# Nanobody variants against the PhiH1 repressor-like protein

The target is the PhiH1 repressor-like protein from Halobacteria, or possibly one domain of it. Its site combines an acidic helix end and loop with a partly hydrophobic patch on neighbouring strands.

Target sequence: MRLSGDFMVICDERILEYLSENETGTPKQMEDSGLVRFSRSYITQRAKVLLNHGMLRHLGNGVYTLSEEGQQYLDGELDAATLEPKEE

Starting nanobody (VHH): QVQLVESGGGLVQAGGSLRLSCAASGFTVSTYFNNWFRRAPGKEREFVAAIVKKRDRTFYTDSVQGRFTISRDHAKNTVSLQMNSLRPEDTAVYYCAAFQVGAGRGLDYWGQGTRVTVSA

This is the structural model for those sequences.
């Protein structure tokens, strides 16, 4: 069972699931896939939130992949409520 | 021991082509998702291209889309970057990297880089 944090919304789950299945992606690719059914701008906003909480890695130019914590969250091995946002 | 060694860099005129190669030892490239990064003089290192494990799907930064092609050769255990229609802005040291999805950064492998200079 996934243990979400208060910062998380449903779009975050779809982003994490997309990256687990597809390994990497941009907000545009997520939007175009039909698997993350939100606007590209909203996906971009949520990807930055997930990055700030350490659940994603940013490879550059909007390309994301899962961090170790992001994978652990999907596997039910991490309580996302314990994650703190980065100050910067 | 795990190593990534880039080769194929050099000097080329604008509009020309180069093919970079990244040879892996101590692991199999196809069990990782493989990337090329570059660092231009005075700039931070930036993402160029990736090839992922599933179905060898590829991703590119916008400035190289349609000009660069990343690929893997299973038999040679190498990752390649075909660079066509080169521009002076492509001048950089190019780095090969291998990552695993969902792993900590301590499991990342990086090459030492190969220099590409594109003259006007």

All structures and outcomes here are computed predictions, and none is measured in an experiment. Residues are numbered sequentially along each chain, not by an antibody scheme.

At the start, the binder's CDR2 loop meets target E21 to T24, while CDR1 and the framework cover target L59. CDR3 reaches target E23, R57, L59 and L66. Each mutant is made from, and compared with, the incumbent: the best design so far.

## A103->D

Problem: What does A103->D, an acidic change in CDR3, do?

Solution: The mutant is predicted to bind much worse. Alanine only grazes target R57 and E68, and with aspartate the binder cannot be placed reliably. Repulsion from E68 or the added bulk may be responsible.

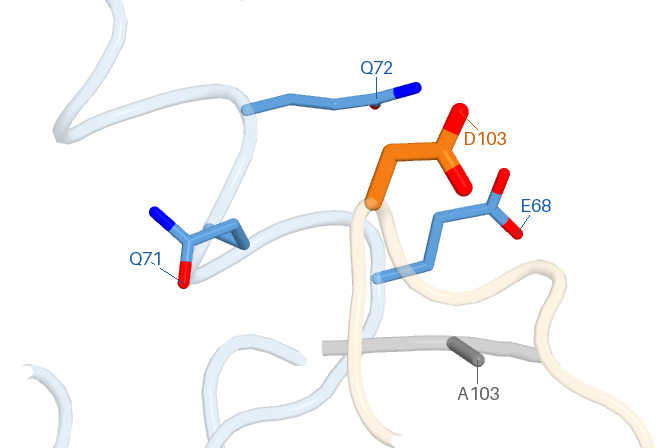
A103->D laid onto the earlier design's pose, with the old side chain gray, the new one orange and target E68, Q71 and Q72 blue. The close-ups each come from a single predicted structure, whose polar contacts are dashed; a bond that most other predictions lack is treated as absent in the text.

## F33->L

Problem: How does F33->L in CDR1 fare?

Solution: It is a better predicted binder and becomes the incumbent. Phenylalanine rests on target T24, L59 and T65, whereas leucine keeps just the threonines. Binder F59 gains target V63, and binder Y60 and D62 gain hydrogen bonds to target N61. Binder R57 loses its bond to target N22, and binder V101 leaves target L66. The smaller hydrophobic group may let the interface settle differently.

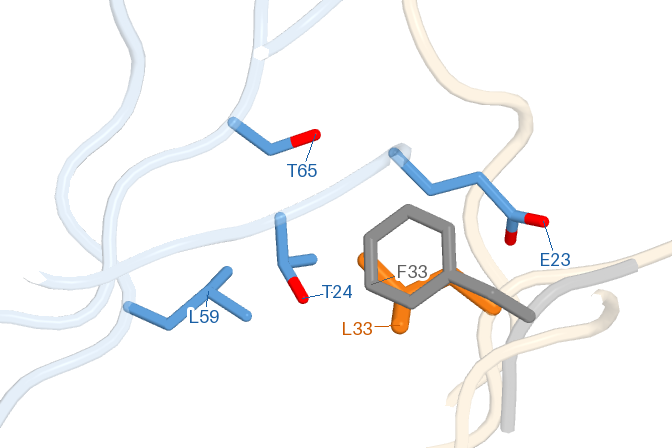
F33->L with target E23, T24, L59 and T65.

## L33->K

Problem: What happens when L33->K puts a charge at the same position?

Solution: Predicted affinity is far lower. Leucine lies against target T24 and T65, but the lysine mutant has no dependable pose. Burying a charge here is probably costly.

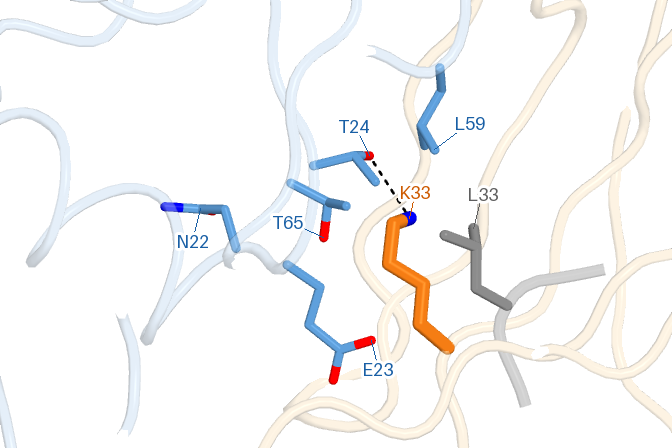
L33->K with target N22, E23, T24, L59 and T65.

## G102->S + G104->R

Problem: What follows when G102->S + G104->R gives two CDR3 glycines side chains?

Solution: The pair comes out far behind in the prediction. In the incumbent, G102 forms a backbone-to-backbone hydrogen bond with target L66, and G104 skims target E68. The mutant's placement is uncertain, and neither change can be blamed alone.

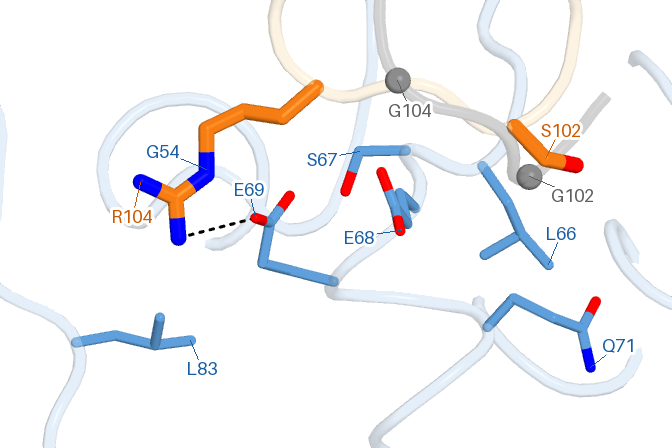
G102->S + G104->R with target L66, S67, E68, E69 and Q71.

## V101->H

Problem: How does V101->H, a polar ring in CDR3, compare?

Solution: This is a poorer predicted binder. Valine leans on target E23. Histidine keeps that contact, adds target S20 and L66, and hydrogen-bonds to the backbone of target L19. These gains do not explain the result, though stripping water from a polar ring may cost more than they return.

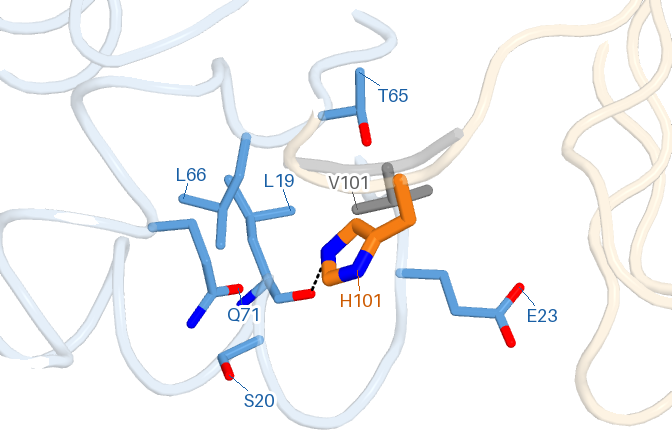
V101->H with target L19, S20, E23 and L66.

## V52->A

Problem: What is the effect of trimming a CDR2 side chain with V52->A?

Solution: The change is predicted to be advantageous and joins L33 in the incumbent. Valine presses on target E23 and T24, which alanine only brushes, while binder K54 picks up a hydrogen bond to the backbone of target E21. Less bulk may help the two loops fit together.

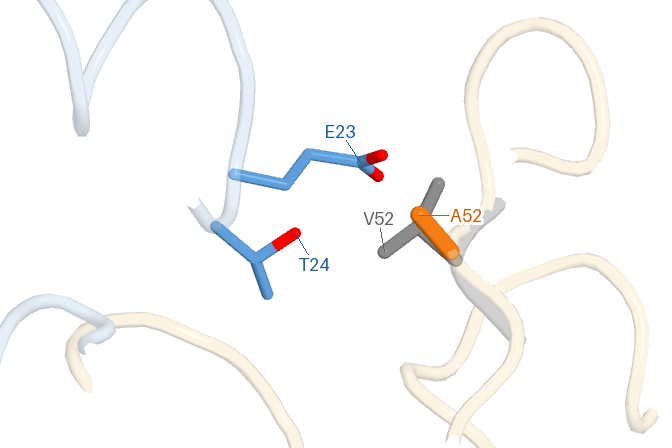
V52->A with target E23 and T24.

## G102->N

Problem: What does G102->N do in CDR3?

Solution: Predicted affinity is much lower. Glycine's backbone bond to target L66 disappears, and asparagine makes only glancing contact with target L19, S20, E23, L66 and Q71. A side chain probably prevents the close approach that the bond requires.

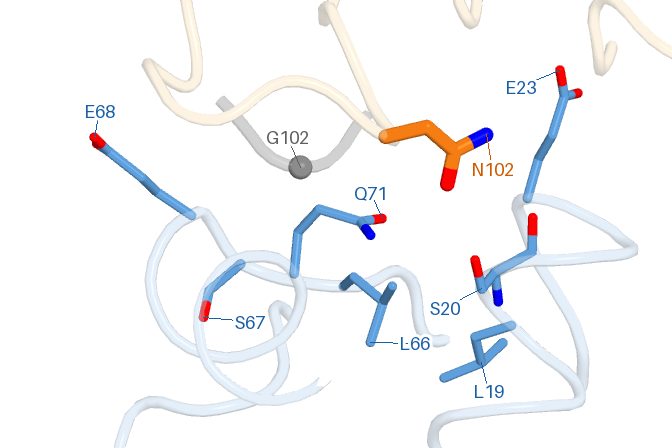
G102->N with target L19, S20, E23, L66 and Q71.

## V101->T

Problem: How does V101->T, which swaps a methyl for a hydroxyl, fare?

Solution: It is predicted to be severely damaging. Valine sits against target E23, while threonine yields no trustworthy complex. Since their shapes are similar, this suggests, as histidine does, that the position prefers a nonpolar group.

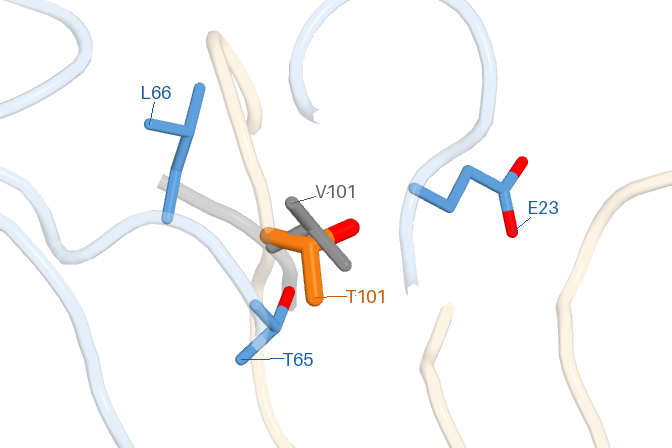
V101->T with target E23, T65 and L66.

## F99->W + A103->R

Problem: What comes of enlarging two CDR3 residues with F99->W + A103->R?

Solution: The mutant is predicted to bind worse. Tryptophan covers target R57 and L59 as phenylalanine does. Arginine gives up alanine's faint touch on target E68 and finds no lasting partner. Binder L33 gains target L59, but binder R105 leaves target R57 and binder G102 loses its bond to target L66. That lost bond may explain the decline, though it cannot be pinned on either change.

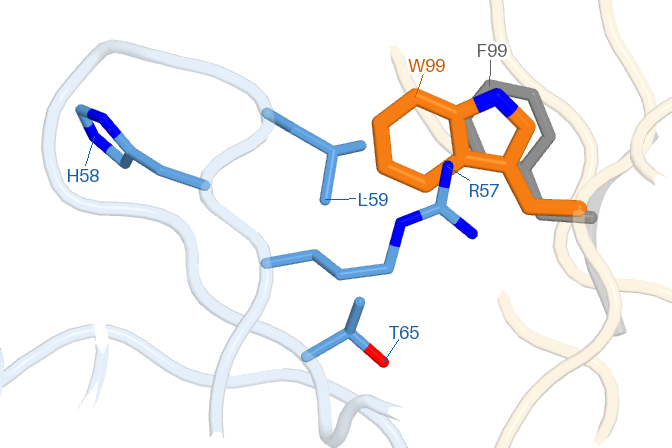
F99->W with target R57, H58, L59 and T65.

## L107->F

Problem: Does L107->F, further along CDR3, make a difference?

Solution: It comes out behind in the prediction. Neither side chain has a persistent contact with the target, so the contacts offer no explanation. The ring might alter the loop's own shape.

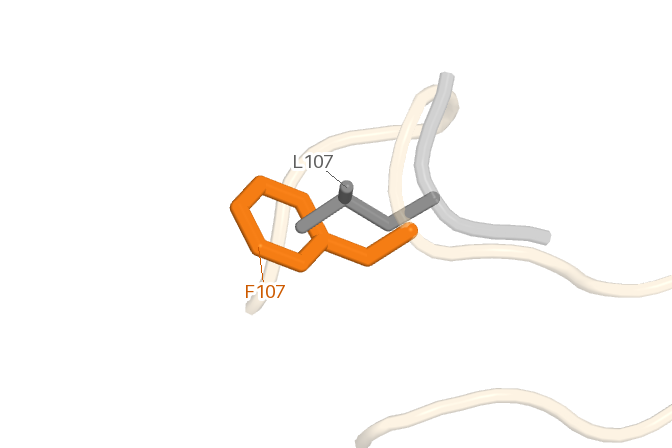
L107->F, with no target residue near enough to draw.

## K53->Y + G102->F

Problem: What happens when K53->Y + G102->F adds aromatic rings to CDR2 and CDR3?

Solution: The result is a far poorer predicted binder. In the incumbent, K53 holds target E23 through packing, a salt bridge and a backbone hydrogen bond, while G102 bonds to target L66. The mutant has no reliable pose, and disturbing either anchor could be the cause.

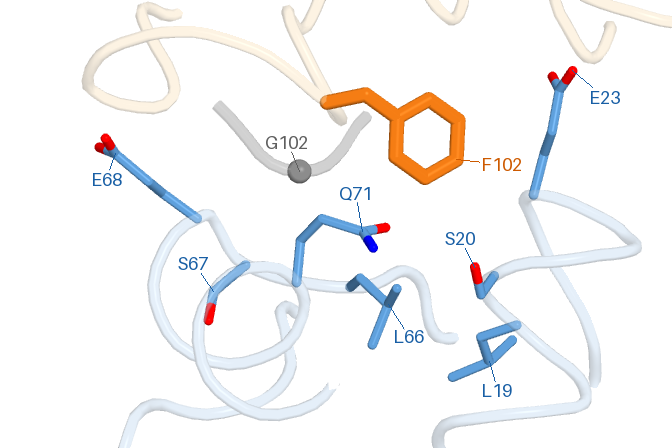
G102->F with target L19, S20, E23, L66 and Q71.

## K53->R

Problem: How does K53->R, which keeps the positive charge, compare?

Solution: It is predicted to bind much worse. Arginine retains the salt bridge and backbone bond to target E23 but loses lysine's packing there. Binder K54 also loses its bond to the backbone of target E21. The broad guanidinium group may fit less well than lysine's slender chain.

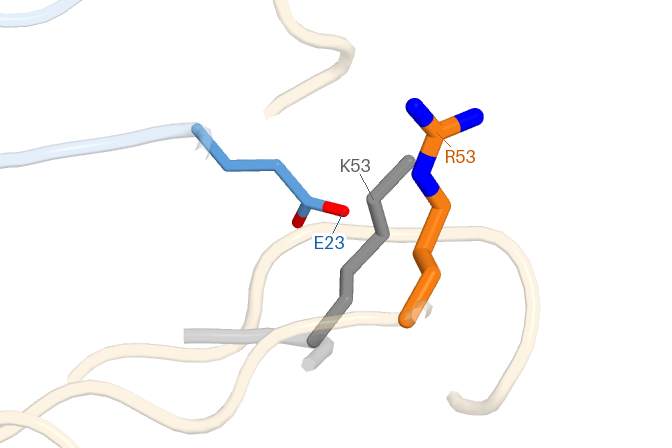
K53->R with target E23.

## K53->T

Problem: What about K53->T, a short, neutral replacement?

Solution: Predicted affinity is lower. Threonine keeps the packing and backbone bond with target E23, but a hydrogen bond replaces the salt bridge. Binder K54 loses its own salt bridge to target E21. Together with arginine, this suggests that both fit and charge count.

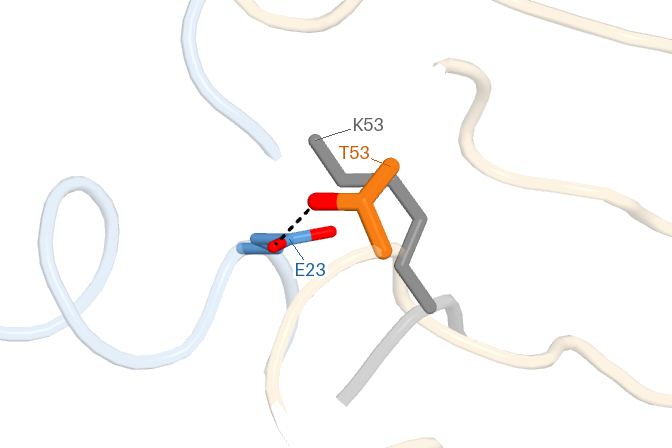
K53->T with target E23.

## A103->R

Problem: What does A103->R do on its own?

Solution: It comes out far behind in the prediction. Where alanine grazes target E68, arginine forms a salt bridge with target D75. Binder A52 and V101 gain packing, but binder K54 and R57 lose bonds to the backbone of target E21 and N22, and binder F59 leaves target V63. The new bridge may pull the binder out of position. The milder loss alongside F99->W hints that the two positions influence each other.

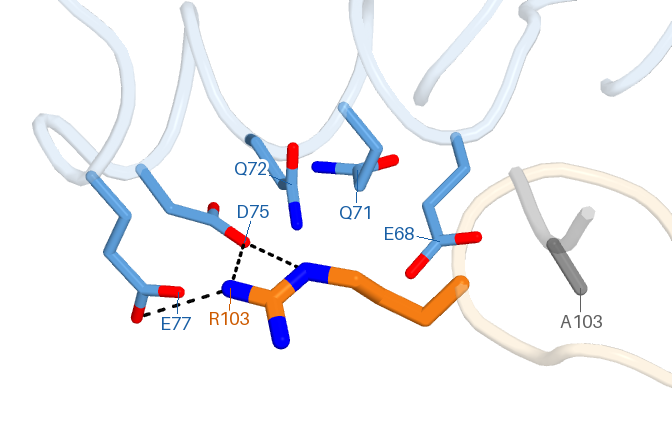
A103->R with target E68, Q71, Q72, D75 and E77.

## G102->L

Problem: How does the hydrophobic change G102->L fare?

Solution: It is predicted to be highly damaging. The backbone bond to target L66 is lost, and leucine makes no stable contact. Binder V101 and G106 now meet target E68, while binder R105 leaves target R57. CDR3 seems to shift to accommodate the side chain.

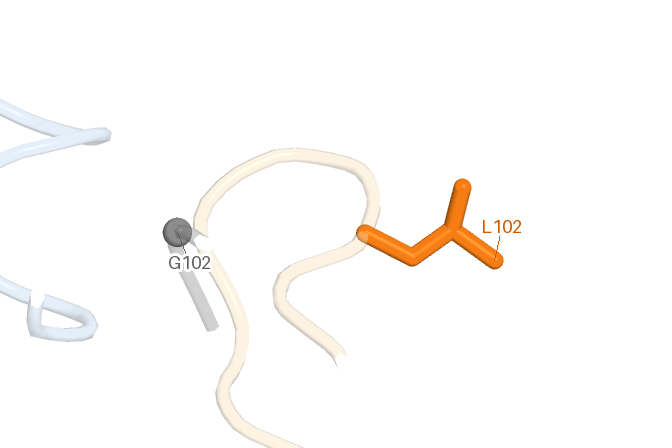
G102->L, with the old binder laid onto the new pose and no target residue near enough to draw.

## F59->L + G104->D

Problem: What results from F59->L + G104->D, in CDR2 and CDR3?

Solution: The mutant is predicted to bind better, and both changes are kept. Leucine preserves phenylalanine's contacts with target T24, Q29 and V63 and adds target G25. Aspartate places a like charge near target E68, which glycine only skims.

Binder A52 and V101 gain packing against target E23 and L66 respectively, and binder T61 replaces Y60 in bonding to target N61. Binder K54 and R57 lose their bonds to the target backbone. Improved packing may outweigh the repulsion, but neither change is tested alone.

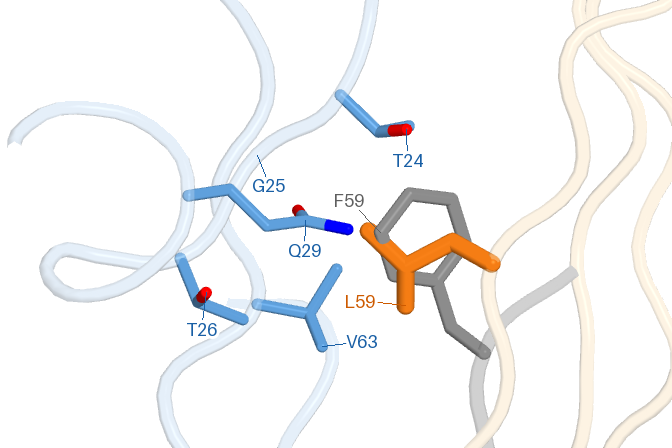
F59->L with target T24, G25, T26, Q29 and V63.

## F33->L + V52->A + F59->L + G104->D

The best design of the series carries these four changes. It is a far better predicted binder than the start, and its interface is modelled with confidence.

Final sequence: QVQLVESGGGLVQAGGSLRLSCAASGFTVSTYLNNWFRRAPGKEREFVAAIAKKRDRTLYTDSVQGRFTISRDHAKNTVSLQMNSLRPEDTAVYYCAAFQVGADRGLDYWGQGTRVTVSA

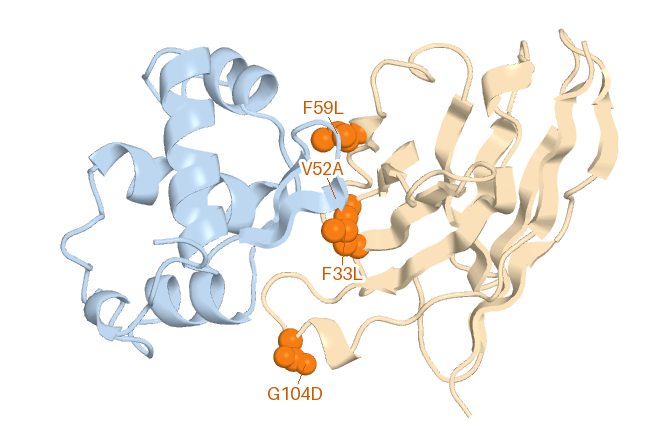
The final complex, with the target pale blue, the binder pale orange and side chains that differ from the start as orange spheres.

## What does this target want from a binder?

The predictions favor moderately sized hydrophobic groups around target T24: leucine at binder positions 33 and 59, the latter tested only in a pair, with a small alanine nearby at 52. Binder F37, F47 and F99 supply aromatic cover for target L59.

At target E21 and E23, they favor a basic CDR2, with lysine at 53, backbone bonds from K53 and K54 to E23, and salt bridges from K54 and R55 to E21. In CDR3 they favor nonpolar V101, small A103 and glycine at 102 for the backbone bond to target L66, while binder D108 pairs with target R57.

On the binder, the predictions argue against lysine at 33, arginine or threonine at 53, polar groups at 101, side chains at 102, charges at 103 and phenylalanine at 107. They also warn against judging a change by its new contacts alone, since an added hydrogen bond or salt bridge can accompany lower predicted affinity.